# Redesigning a minibinder for a Hyphomicrobiales C40 family peptidase

Target peptidase: MTHWSGAYVGLPWRAGGRDAQGCDCWGLVRLIYQDVAKIALDPLNGLYVTAEEREDIAAIVAGEMAHGPWFPIEPGAECELDVLLFRCLGLQSHVGVVAGRGLMLHATAGQTSCIERYQDGRWRPRLSGIFRHRDAR

Starting binder: MEFKKKYKELRKYVFSQIVLYANGEIDDNKKAIEILKEFQRILNKFLKELDDDDSPEAKDIKRQLRLVDEIIKDVKK

All structures and binding outcomes here are computed predictions, not measurements.

## Helix 3 beside the target's Thr112

Q: The binder's Asp60 hydrogen-bonds to the target's Thr112. What affinity change is expected from Asp60Ser?

A: A predicted increase, so this variant becomes the parent. Ser60 keeps the hydrogen bond and also nestles against Thr112. A small, uncharged hydroxyl side chain probably fits here more snugly than a carboxylate.

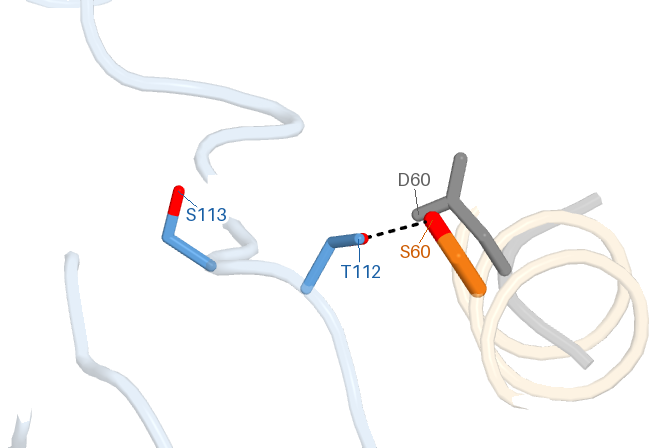
Asp60Ser near Thr112 and Ser113, with the old side chain gray, the new one orange and target residues blue. Here and below, any dashes link polar atoms that lie close in one sampled model; the discussion ignores those that don't recur across predictions.

## Helix 1 and the target's N-terminus

Q: Ile18 grazes the target's Leu103, Leu20 covers its Met1, Thr2 and His3, and Pro56 meets its Gly110. Could Ile18Leu, Leu20His and Pro56Asn strengthen binding?

A: No, predicted binding falls sharply. Positions 18 and 56 keep their contacts. His20 bonds to the Met1 backbone but leaves Thr2, and the binder's Gln17 loses its own bond to Met1. A polar ring may cover this patch less well than leucine.

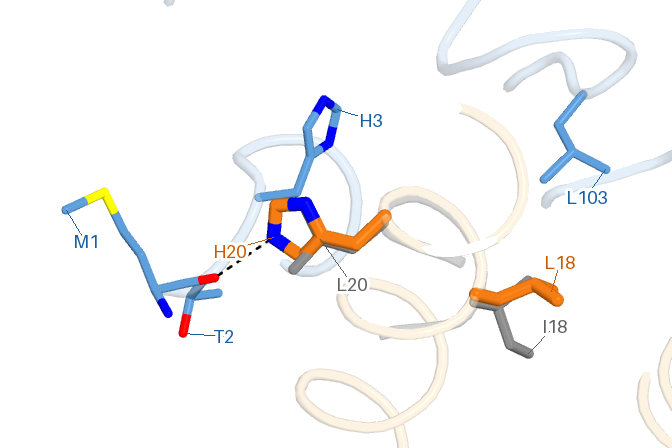
Leu20His and Ile18Leu near the target's Met1, Thr2, His3 and Leu103.

Q: Phe15 lies against the target's Val9 and Ile115, Leu20 covers its N-terminus, and Asn23 bonds to its Arg101 backbone. Is Phe15Leu with Leu20Ile and Asn23Ser worse than the parent?

A: Yes, far worse in prediction. The binder has no reliable modelled placement, so new contacts are unknown. Shrinking or reshaping these side chains together may spoil the fit.

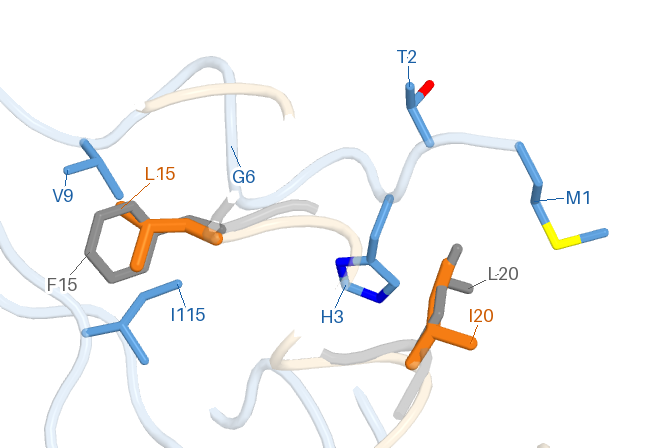
Phe15Leu and Leu20Ile near the target's Met1, His3, Val9 and Ile115.

Q: Arg11 touches the target's Val9 and bonds to its backbone, Tyr13 brushes the target's Thr2, and Ser60 holds its Thr112. What is the verdict on Arg11His, Tyr13His and Ser60Asn?

A: Unfavorable, with much weaker predicted binding. His11 still touches Val9 but drops the bond, His13 makes no lasting contact, and Asn60 lets go of Thr112. The lost hydrogen bonds may matter, although the binder's Lys12 gains new ones.

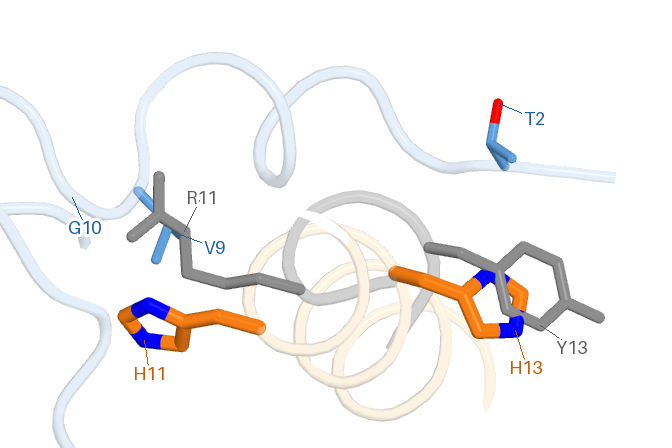
Arg11His and Tyr13His near the target's Thr2, Val9 and Gly10.

## Helix 3 along the target's strand and loops

Q: Lys12 rests on the target's Gly6 and Ala7, Arg63 bonds to its Gln111 and touches its Cys114, and Leu67 meets its Ile115. How should Lys12Ala, Arg63His and Leu67Phe change affinity?

A: It is predicted to rise, and this variant is the new parent. Ala12 retains Gly6, His63 lies along Cys114 and bonds to Glu116, and Phe67 spans Ile115 and the target's Leu103. The rings plausibly cover the strand better, though no replacement is tested alone. The binder's Asp74 loses its salt bridge to the target's Arg117.

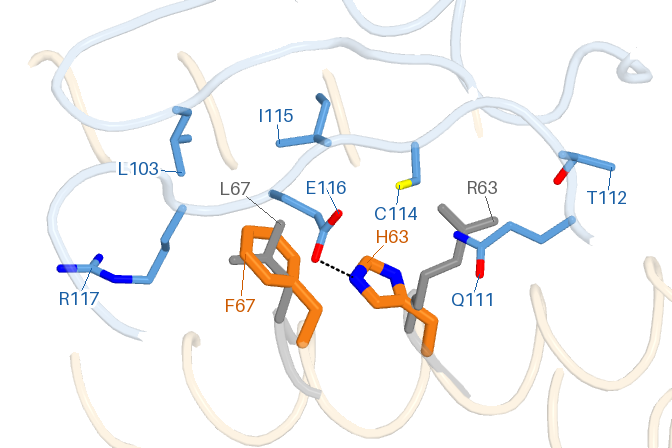
Arg63His and Leu67Phe near the target's Leu103, Cys114, Ile115 and Glu116.

Q: Val14 and Asn44 make no lasting target contact, and Lys59 skims the target's Gly110 and Gln111. Could Val14Ala, Asn44Ser and Lys59Arg boost binding?

A: No, predicted binding stays level, and the parent is kept. Positions 14 and 44 remain out of contact. Arg59 bonds to the Gly110 backbone, apparently too little to matter here.

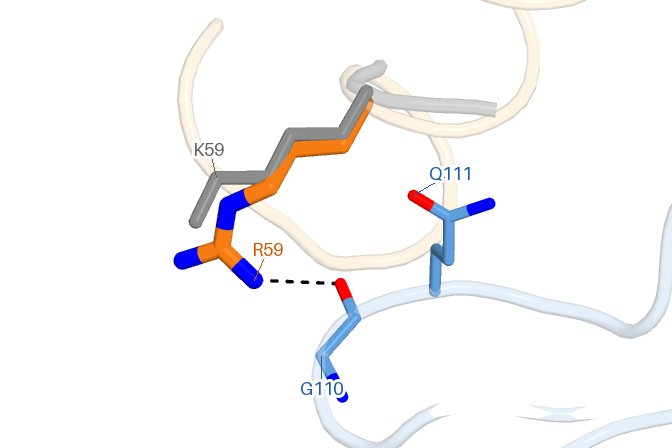
Lys59Arg near the target's Gly110 and Gln111.

## The edges of the interface

Q: Gln17 bonds to the target's Met1 backbone, while Asp27 and Asn44 sit clear of the target. Is Gln17Asn with Asp27Lys and Asn44Ser worse than the parent?

A: No, they are predicted to be comparable, so the parent stays. None of the new residues holds the target, and helix 1 loses touch with the target's Thr2. These contacts seem dispensable.

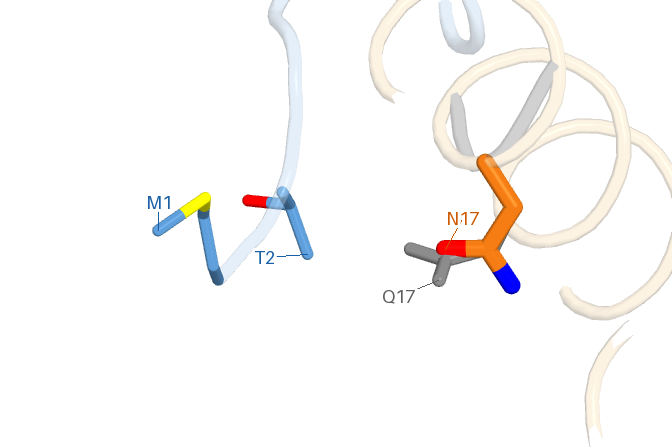
Gln17Asn near the target's Met1 and Thr2.

Q: Pro56 sits against the target's Gly110 and Gln111. What is the verdict on Pro56Gln?

A: Indifferent: no real predicted change, and no new parent. Gln56 keeps those contacts and bonds to the target's Trp13 backbone. Fixing a flexible side chain in place may cost what the bond provides.

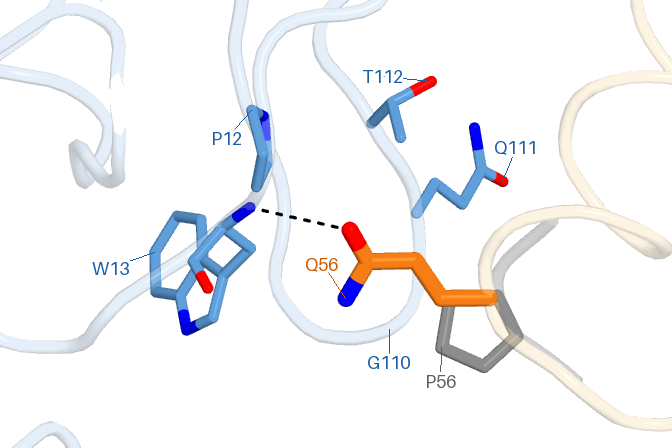
Pro56Gln near the target's Trp13, Gly110 and Gln111.

## The middle of helix 1

Q: Arg11 bonds to the target's Val9 backbone, Ser16 touches its Thr2 and bonds to its His3 backbone, and Ala22 meets its Leu103. What affinity change is expected from Arg11Asn, Ser16Ile and Ala22Ser?

A: A large predicted decrease, with no dependable binding arrangement to inspect. Isoleucine cannot make serine's side-chain hydrogen bond, asparagine lacks arginine's reach, and serine puts a hydroxyl beside a leucine. Any could contribute.

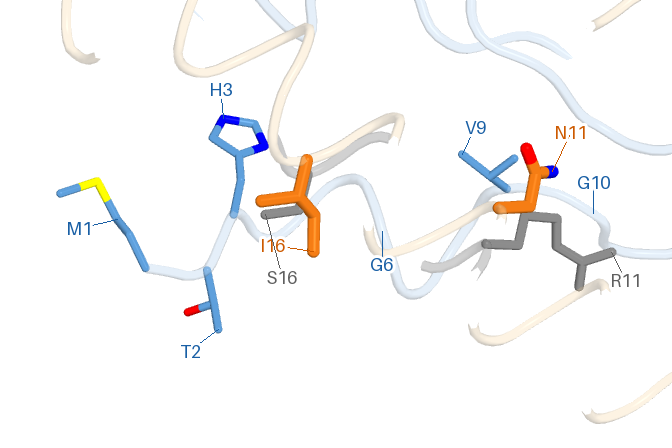
Ser16Ile and Arg11Asn near the target's Thr2, His3 and Val9.

Q: Phe15 spans the target's Val9 and Ile115, Gln17 bonds to its Met1, and Pro56 meets its Gly110 and Gln111. Could Phe15Ala, Gln17Asn and Pro56Gln improve binding?

A: No, predicted binding drops. Asn17 lets go, Gln56 reaches the target's Trp13, Ala15 loses Ile115, and the binder's Arg11 loses its bond to Val9. Both other replacements appear in neutral variants, so the missing phenyl ring is the likeliest cause.

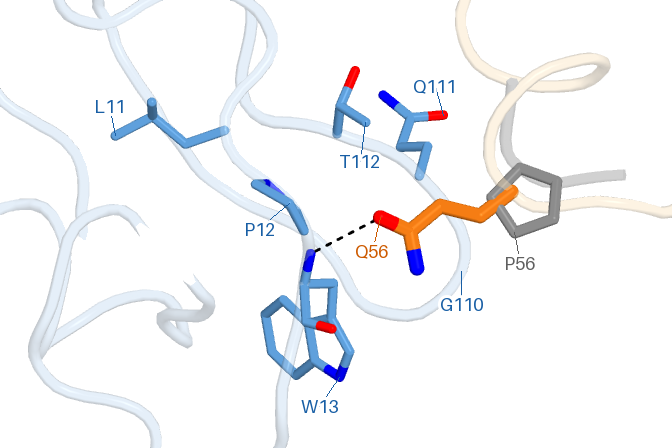
Pro56Gln near the target's Trp13, Gly110 and Gln111.

Q: Ala12 touches the target's Gly6, Phe15 its Val9 and Ile115, and Ser60 bonds to its Thr112. Is Ala12Ser with Phe15Ala and Ser60Gly worse than the parent?

A: Yes, much worse in prediction. Ser12 adds a bond to the Gly6 backbone, but Ala15 again misses Ile115 and Gly60 releases Thr112. Both helices probably lose an anchor, and glycine may also loosen helix 3.

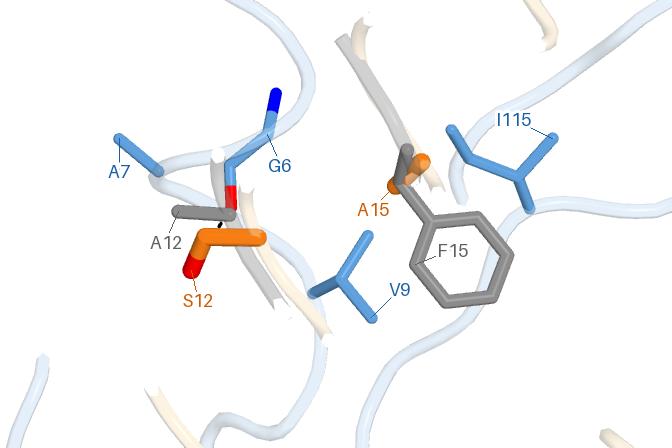
Phe15Ala and Ala12Ser near the target's Gly6, Val9 and Ile115.

## Around the target's Gly110 to Arg117

Q: Phe15 and Phe67 flank the target's Ile115, and His63 bonds to its Glu116. What is the verdict on Phe15Leu, His63Phe and Phe67Tyr?

A: Strongly unfavorable for predicted binding, and the binder's position is too uncertain to read contacts. Phenylalanine cannot supply histidine's hydrogen bond, while the other replacements may disturb the hydrophobic cluster.

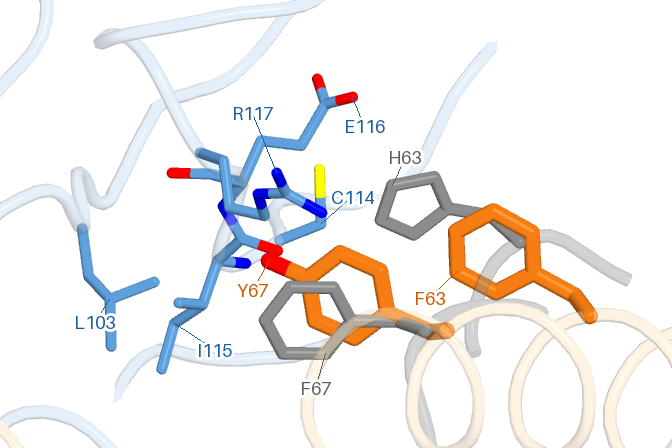
Phe67Tyr and His63Phe near the target's Leu103, Ile115 and Glu116.

Q: Ala22 touches the target's Leu103, Ser60 bonds to its Thr112, and Glu70 grazes its Arg117. How should Ala22Leu, Ser60Thr and Glu70Asp change affinity?

A: A steep predicted fall. Leu22 and Asp70 keep similar contacts, but Thr60 only brushes the target's Gln111 and Thr112. Its extra methyl may prevent serine's close hydrogen bonding, though Leu22 could also crowd the interface.

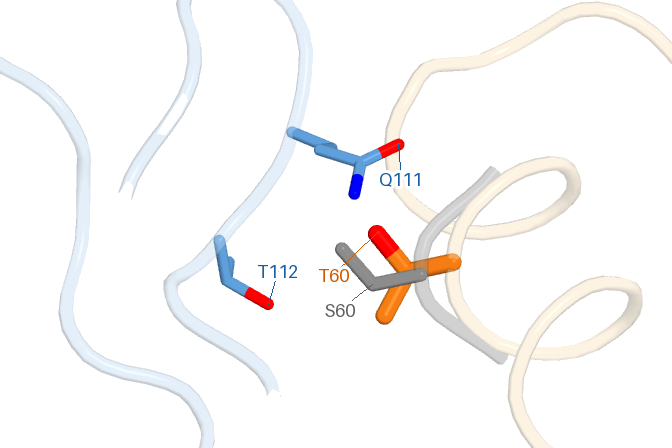
Ser60Thr near the target's Gln111 and Thr112.

Q: Ala12 meets the target's Gly6, His63 its Cys114 and Glu116, and Phe67 its Leu103 and Ile115. Could Ala12Ile, His63Asn and Phe67Tyr tighten binding?

A: No, predicted binding is far weaker. Ile12 adds the target's Ala7, Asn63 leaves the strand to bond with its Gln111, and Tyr67 trades Leu103 for Glu116. The binder's Ser60 also loses its bond to the Thr112 backbone, suggesting that helix 3 sits less well.

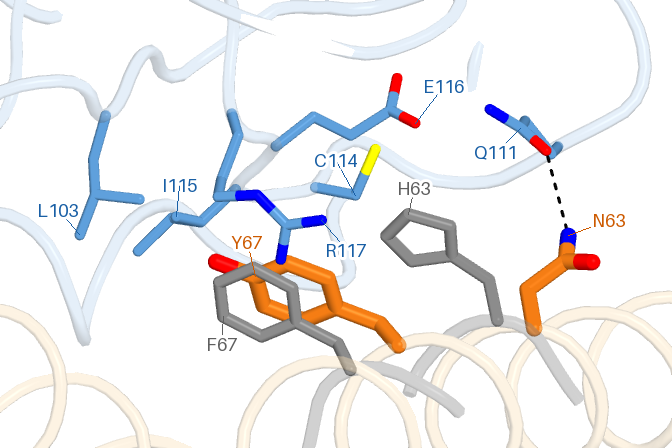
Phe67Tyr and His63Asn near the target's Leu103, Gln111, Ile115 and Glu116.

Q: Leu43 has no lasting target contact, while Pro56 touches the target's Gly110 and Gln111 and Lys59 skims them. Is Leu43Ser with Pro56Gln and Lys59Arg worse than the parent?

A: No, it is predicted to bind better and becomes the parent. Gln56 bonds to the target's Trp13 backbone and touches Trp13 and Gly110 through Thr112, while Arg59 bonds to the Gly110 backbone. The binder's Phe67 loses the target's Leu103. Gln56 and Arg59 bring no gain in separate variants, so they may cooperate, but an indirect effect of the noncontacting Ser43 is possible.

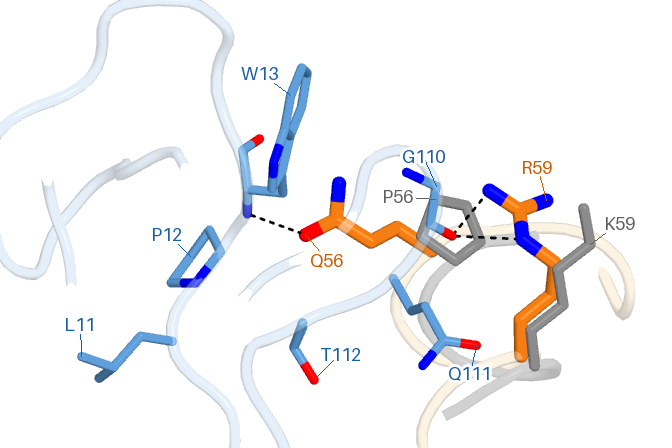
Pro56Gln and Lys59Arg near the target's Trp13, Gly110, Gln111 and Thr112.

Q: Gln64 lightly touches the target's Val9 and Thr112. What is the verdict on Gln64Lys?

A: Indifferent: predicted binding holds steady, and the parent stays. Lys64 rests on Val9 and bonds to Thr112 and the target's Ser113 backbone, while the binder's Gln56 lies less closely against the target's Trp13. These changes may cancel.

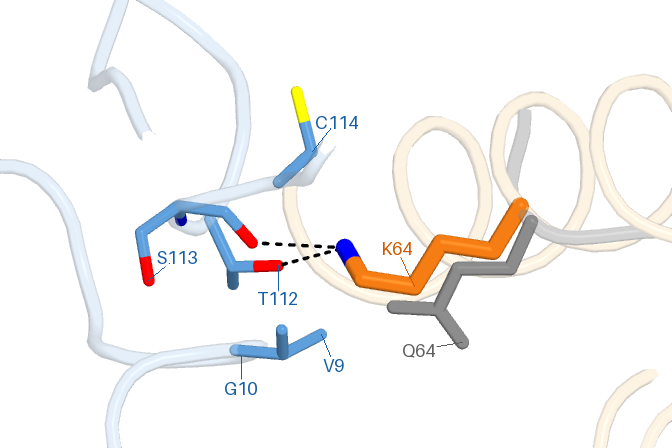
Gln64Lys near the target's Val9, Thr112 and Ser113.

## The whole interface

The best design carries Lys12Ala, Leu43Ser, Pro56Gln, Lys59Arg, Asp60Ser, Arg63His and Leu67Phe. It is predicted to bind far better than the start, with a confidently modelled interface.

Final binder: MEFKKKYKELRAYVFSQIVLYANGEIDDNKKAIEILKEFQRISNKFLKELDDDDSQEARSIKHQLRFVDEIIKDVKK

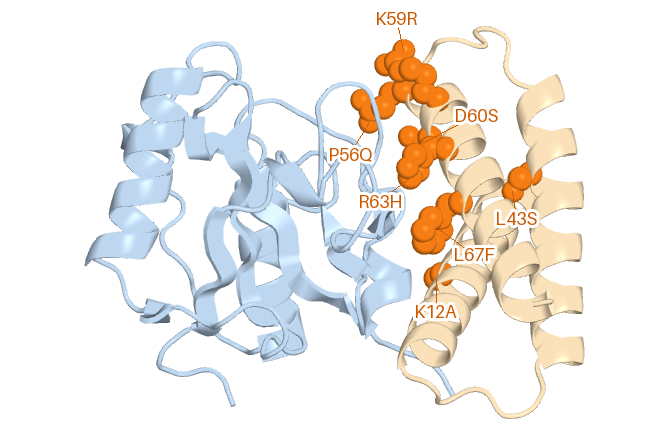
The final complex, with the target pale blue, the binder pale orange and side chains that differ from the start as orange spheres.

The predictions favor phenylalanines at binder positions 15 and 67, flanking the target's Ile115. On helix 1, they favor keeping Arg11, Ser16 and Asn23 to bond with the target's backbone, Leu20 over its N-terminus, and a small Ala22 beside its Leu103. On helix 3, they favor Ser60 at the target's Thr112, His63 at its Glu116, and the long polar pair Gln56 and Arg59 reaching its loop backbones.

They disfavor shrinking Phe15, exchanging Ser60 for Gly, Thr or Asn, replacing His63, and putting tyrosine at 67, though all these lessons come from combined replacements. Binder positions 17 and 64 appear more tolerant, and an added hydrogen bond does not by itself ensure stronger predicted binding.